# Editing a minibinder against a Clostridium DUF3785 protein

The target was a DUF3785 family protein from Clostridium. Its binding site lay mostly on beta strands, where tyrosines and other hydrophobic residues mixed with acidic side chains.

Target sequence: MKSFKFKHNDEEFILSEDNLSYMEADEIEGFNIEKVLEILAEAKEKVQFDYEYYADNCEECSNSETVDKKYYRFLEYHFYMFIKEGKYIMSNISNDFENTTYSRLEKNRSIDESYIVSIIVCESCRSFTIEIEQCDM

The starting binder, a helical design of 73 residues: MSMREKVERFLRIAERRLSEEQPPALRRVKIVVNRFLFKERFEFVDFFIERIRKIFEEEGVDEELFEALEELR

Every statement about binding here came from a prediction, and the structures were likewise computed rather than measured. At each step, a script made replacements in the running best, and they were carried forward only if the variant scored above it.

## Step 1: R35S and F38K

Binder R35 and F38, both on helix 2, became serine and lysine. What they had touched was unknown, because the starting design could not be placed reliably on the target.

The variant scored below the start and was dropped. Its placement was also uncertain, so no contacts could explain the result.

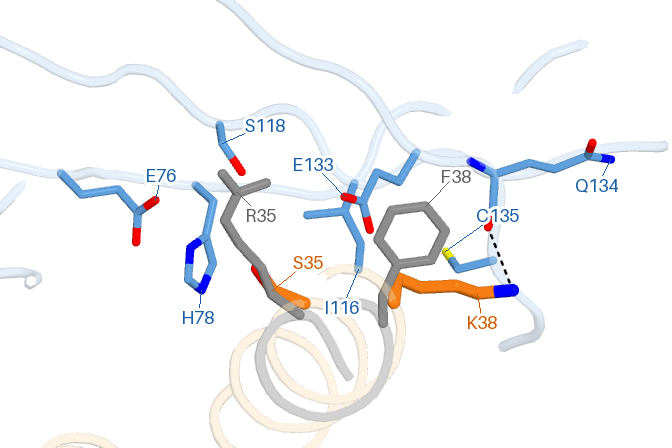
R35S and F38K near target E76, H78, I116 and C135, with old side chains in gray, new ones in orange and target residues in blue. Each close-up shows one of several predicted models, with close polar atoms joined by dashes; only those that persist from model to model count as bonds in the text.

## Step 2: K30Y and F38Y

Tyrosines replaced K30 and F38 on binder helix 2, again with no trustworthy picture of the original contacts.

Predicted binding improved, and this became the running best. The binder now had a defined position: Y38 rested against target C135 and hydrogen-bonded to the backbone of D136, while Y30 only grazed target Y80 and M137. Tyrosine adds a hydrogen-bonding hydroxyl to phenylalanine's ring, which may have helped, but neither replacement could be credited alone.

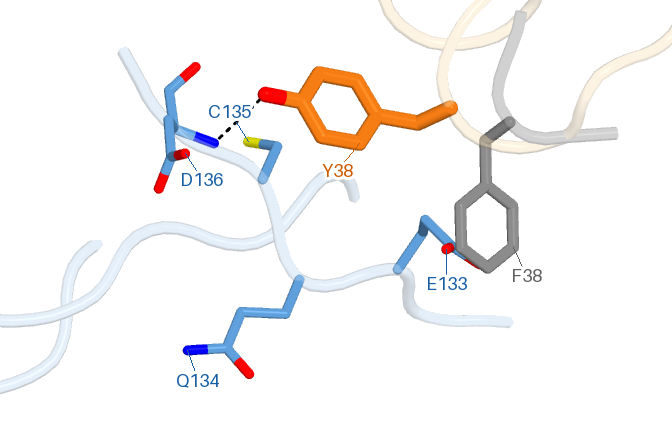
F38Y beside target E133, Q134, C135 and D136.

## Step 3: R41W

Tryptophan replaced R41 in a binder loop. The arginine had formed a salt bridge with target E52, hydrogen-bonded to the backbone of Y53 and leaned on Y54.

Predicted affinity was far lower, and R41 stayed. The variant had no dependable placement. Tryptophan offers a broad surface but no positive charge, so it probably could not take over arginine's polar interactions.

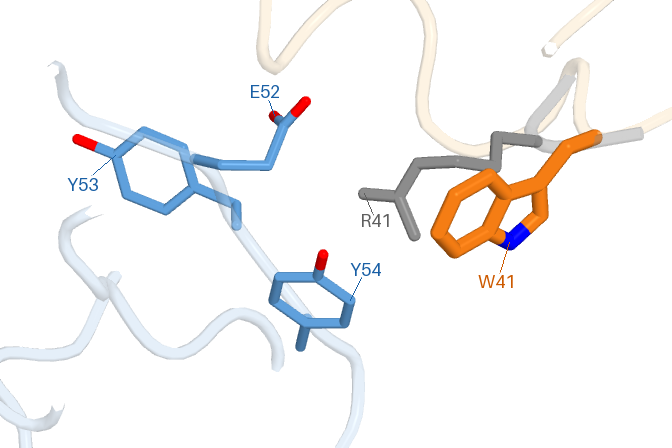
R41W overlaid on the earlier pose, with target E52, Y53 and Y54.

## Step 4: R35Y and R41A

Binder R35 became tyrosine and R41 became alanine. From helix 2, R35 had made salt bridges with target E76 and E131, hydrogen bonds with Y54 and S118, and close contact with H78. R41 had engaged target E52, Y53 and Y54.

The pair scored far below the running best and was discarded, with no clear binding arrangement. Alanine could not have reached R41's partners, a plausible cost, though the effect of the tyrosine was not separable.

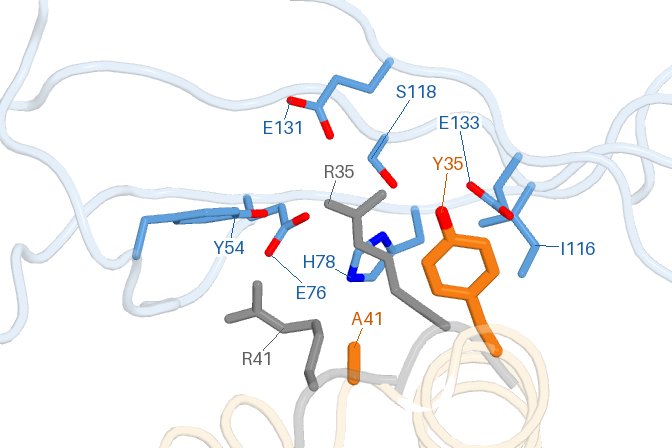
R35Y and R41A overlaid on the earlier pose, near target Y54, E76, H78 and E131.

## Step 5: N34K and F44V

Lysine replaced N34 on binder helix 2, which had hydrogen-bonded to target Y80. Valine replaced the loop residue F44, whose ring had nestled among target Y53, Y54, A55 and Y71.

Predicted binding was greatly reduced, and neither replacement was kept. The new contacts could not be read with confidence. Valine may have been too small for that aromatic patch, or the lysine may have disrupted the contact with target Y80.

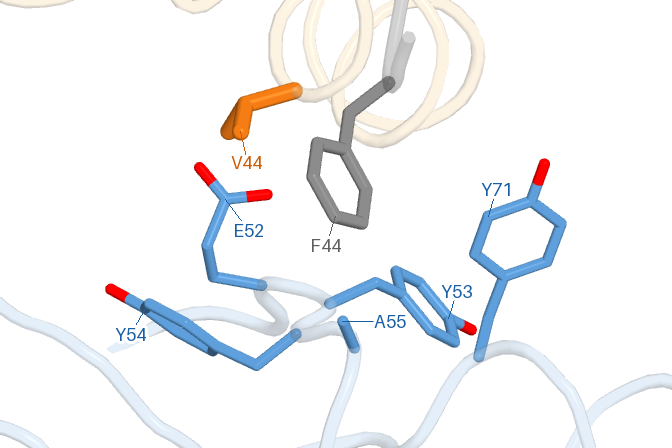
F44V overlaid on the earlier pose, among target Y53, Y54, A55 and Y71.

## Step 6: R41A and F44L

Both replacements fell in the binder loop. Alanine took the place of R41, the partner of target E52, and leucine took that of F44, which had sat against the target's tyrosines.

This variant had a much lower predicted affinity and was set aside. It found no convincing position. Removing a charge and an aromatic ring together probably loosened the loop's hold, although their shares of the loss were unknown.

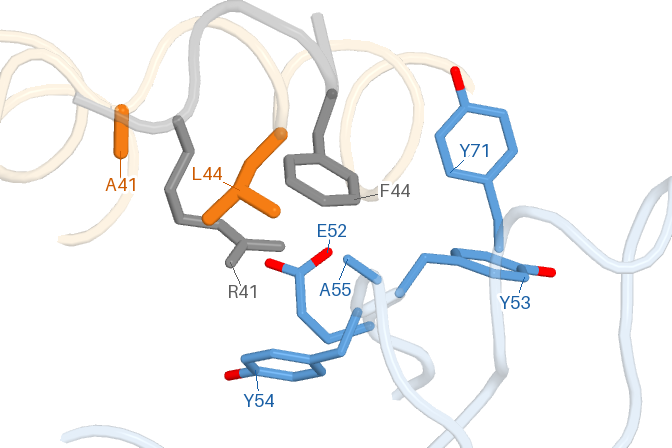
R41A and F44L overlaid on the earlier pose, with target E52, Y53, Y54 and Y71.

## Step 7: I31T

Binder I31, on helix 2, became threonine. The isoleucine had lain against target H78, F79, Y80 and I116.

The design scored far below the running best, so I31 remained. Its placement was unresolved. Threonine is branched like isoleucine but smaller and polar, and it likely suited this largely hydrophobic surface less well.

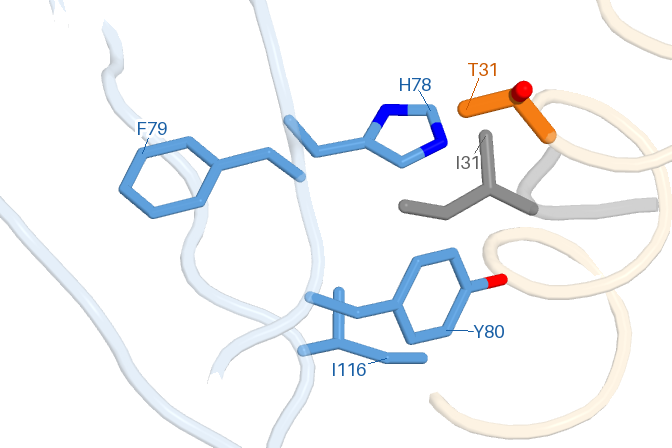
I31T beside target H78, F79, Y80 and I116.

## Step 8: E43N

Asparagine replaced E43, a binder loop residue that had only brushed target Y71.

Predicted affinity was lower, and the glutamate was retained. N43 brushed the same tyrosine. Elsewhere, binder R41 gained packing against target E52, while binder R51 lost a hydrogen bond to target H78. The cost may have been indirect, since the contact at position 43 did not explain it.

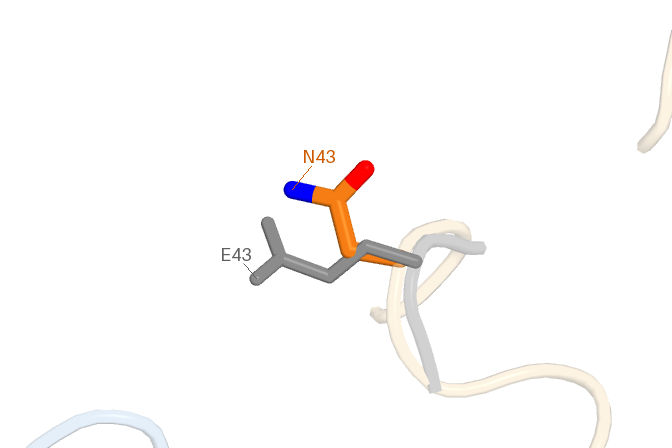
E43N, with no target residue close enough to be drawn.

## Step 9: F47L

On binder helix 3, F47 became leucine. Its ring had pressed against target Y53 and Y71.

The replacement sharply reduced predicted binding and was not carried forward. No reliable arrangement emerged. Leucine is also hydrophobic, so the result suggested that these tyrosines needed the size or flat face of phenylalanine.

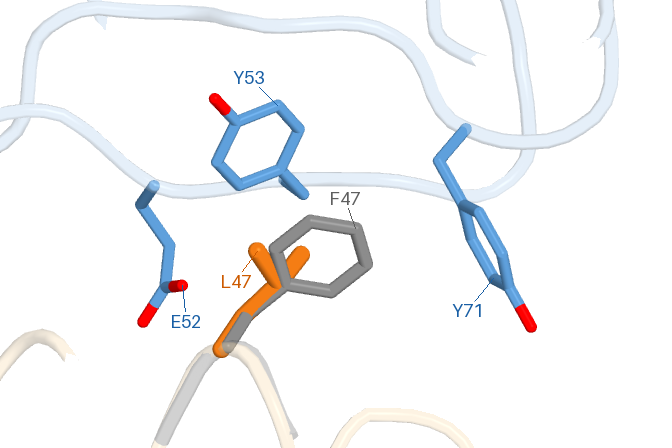
F47L overlaid on the earlier pose, with target E52, Y53 and Y71.

## Step 10: E43D

Binder E43, with its glancing contact to target Y71, was shortened to aspartate, preserving the negative charge.

Predicted affinity fell far below that of the running best, which stayed in place. The binder's position became uncertain. So light a contact did not explain so large a loss; the shorter side chain may have altered the shape of the loop carrying R41 and F44.

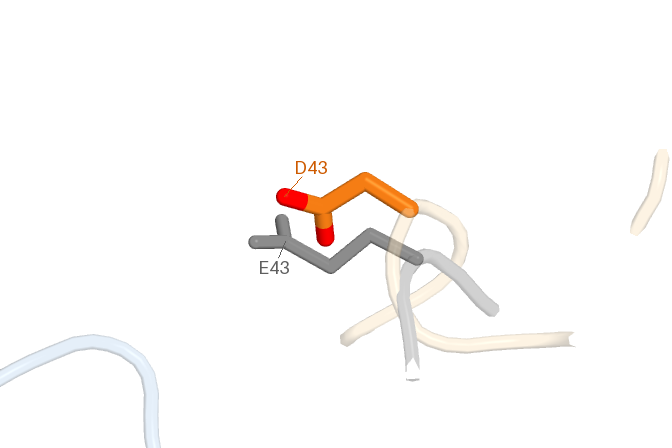
E43D, shown without target residues because none lay near enough.

## Step 11: I31F and K39R

On binder helix 2, I31 became phenylalanine and K39 became arginine. I31 had contacted target H78, F79, Y80 and I116, while K39 had formed salt bridges with target E131 and E133.

The variant scored far lower and was dropped, its placement in doubt. The replacements preserved hydrophobicity and charge, respectively, but each added bulk, so a poor fit at either position was possible.

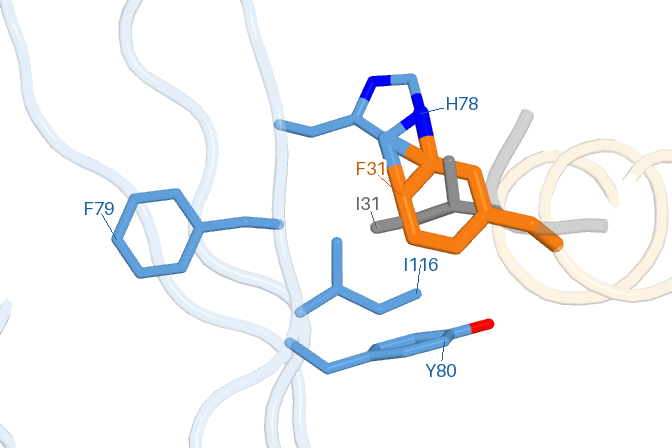
I31F near target H78, F79, Y80 and I116.

## Step 12: I31M and F44W

Methionine replaced binder I31, which had faced the surface around target Y80 and I116. Tryptophan replaced binder F44, which had occupied the patch formed by target Y53, Y54, A55 and Y71.

Predicted binding was heavily reduced, leaving the running best as it was. There was no dependable complex to inspect. Methionine's flexibility or tryptophan's larger ring system could have been responsible.

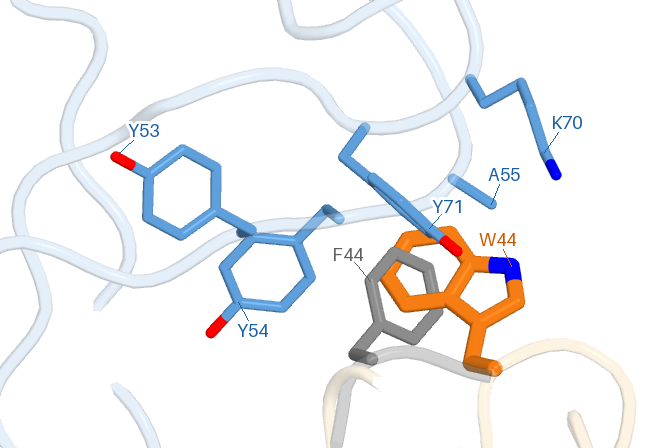
F44W among target Y53, Y54, A55, K70 and Y71.

## Step 13: R28T

Binder R28, on helix 2, became threonine. The arginine had made only marginal contact with target Q48.

Predicted affinity was much lower, and R28 was kept. The variant could not be positioned reliably, and the old contact offered little explanation. Threonine favors helices less than arginine does, so the cause may have lain within the binder itself.

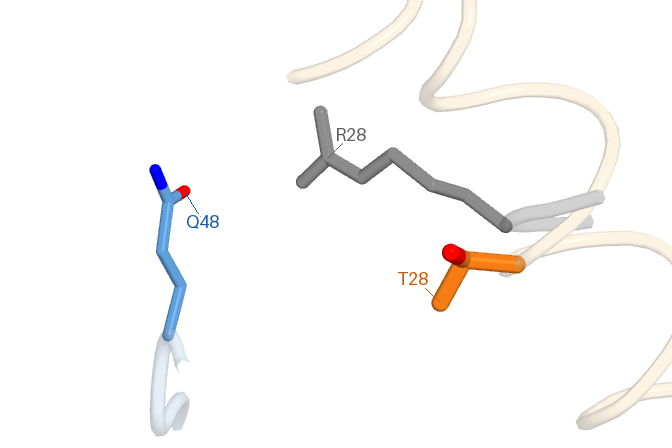
R28T overlaid on the earlier pose, with target Q48.

## Step 14: Y38I

Isoleucine replaced Y38 on binder helix 2. The tyrosine had rested on target C135 and hydrogen-bonded to the backbone of D136.

This design scored above the running best and took its place. I38 gave up the hydrogen bond but sat against target E133 as well as C135. A compact hydrophobic side chain apparently fitted well enough to outweigh the lost polar contact.

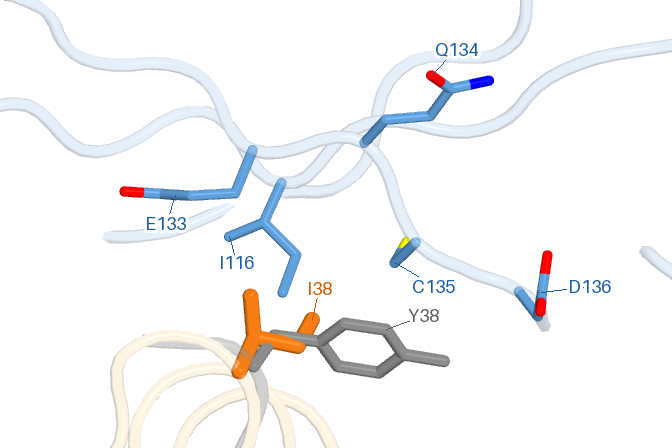
Y38I with target I116, E133, C135 and D136.

## Step 15: R51H

On binder helix 3, R51 became histidine. The arginine had formed salt bridges with target E52 and E76, and hydrogen bonds with H78 and the backbone of E76.

Predicted binding was greatly reduced, so R51 stayed. The variant lacked a well-defined position. Histidine is shorter and mostly uncharged at neutral pH, which probably made it a poor partner for these acidic residues.

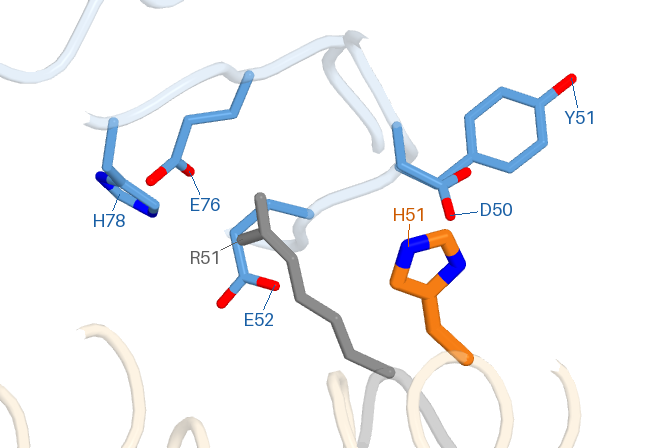
R51H overlaid on the earlier pose, near target D50, E52, E76 and H78.

## Step 16: F47V

Valine replaced F47 on binder helix 3, where the ring had contacted target Y53 and Y71.

The variant scored far below the running best and was rejected, with no trustworthy contacts to read. As with leucine, a smaller aliphatic side chain seemed unable to stand in for the ring. Valine's weak preference for helices may have added to the cost.

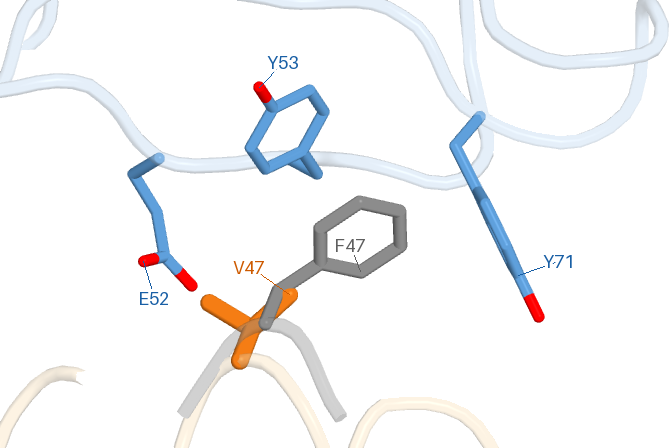
F47V beside target E52, Y53 and Y71.

## Step 17: R35P

Proline replaced R35 on binder helix 2. The arginine had formed salt bridges with target E76, E131 and E133, hydrogen-bonded to Y54 and S118, and lain against H78, I116 and S118.

Predicted affinity was far higher, and the variant became the running best. The binder shifted on the target, with P35 tucked against target H78 and I116. Binder I38 gained contact with target Y80 and I116, and binder K39 picked up a salt bridge with target E76. Meanwhile, binder I31 lost its packing against target H78, F79 and Y80.

Proline often disrupts helices and cannot form salt bridges. Here its small ring, perhaps with a local change in the helix, seemed to allow a better overall fit, in which K39 took over part of the arginine's role.

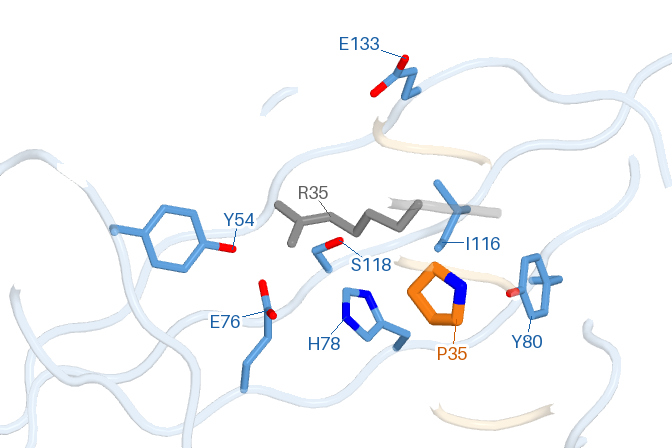
R35P among target Y54, E76, H78, Y80, I116 and S118.

## Step 18: N34V and F47Y

Valine replaced N34 on binder helix 2, by then only skimming target Y80. Tyrosine replaced F47 on helix 3, which had been seated against target Y53, V67 and Y71.

Together they sharply reduced predicted binding, and neither was kept. The placement became unclear. The added hydroxyl may have been hard to accommodate, or valine may have strained helix 2, but the step could not distinguish these explanations.

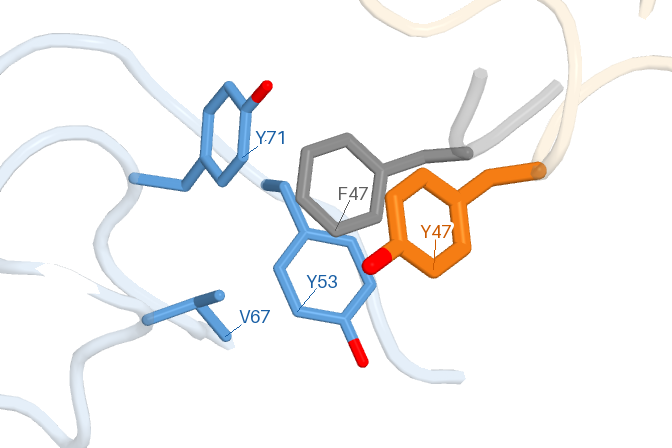
F47Y with target Y53, V67 and Y71.

## The resulting design

The overall best came from step 17 and scored far above the start, with a confidently modelled interface. It carried K30Y, R35P and F38I, the last reached by way of tyrosine. K30Y was never tested alone, so its contribution remained unknown.

Final sequence: MSMREKVERFLRIAERRLSEEQPPALRRVYIVVNPFLIKERFEFVDFFIERIRKIFEEEGVDEELFEALEELR

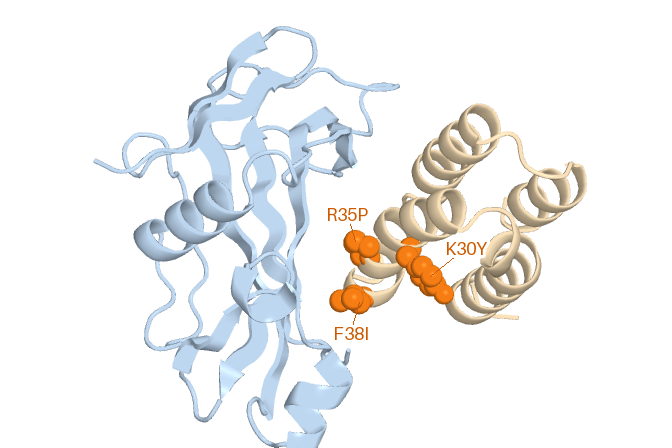
The whole final complex, with the target in pale blue, the binder in pale orange and side chains that differ from the start as orange spheres.

## What this target wanted from a binder

The predictions favored compact, nonpolar side chains on binder helix 2: proline at 35 against target H78 and I116, and isoleucine at 38 against target Y80, I116 and C135. At the patch around target Y53 and Y71, they favored phenylalanine at binder positions 44 and 47. The evidence was firmer for F47, since F44 was only ever changed alongside another residue.

Around these contacts, the predictions favored long, positively charged side chains. In the final model, binder K39 paired with target E76 and E131, binder R41 with target E52, and binder R51 with target D50 and E52. Single replacements supported both arginines, whereas the case for K39 rested mainly on its contacts.

The changes to avoid, by these predictions, were trading R41 or R51 for a neutral ring, shrinking F47, and making I31 small and polar, at least in the earlier pose. Binder R28 and E43 were also best left alone, even though they scarcely touched the target.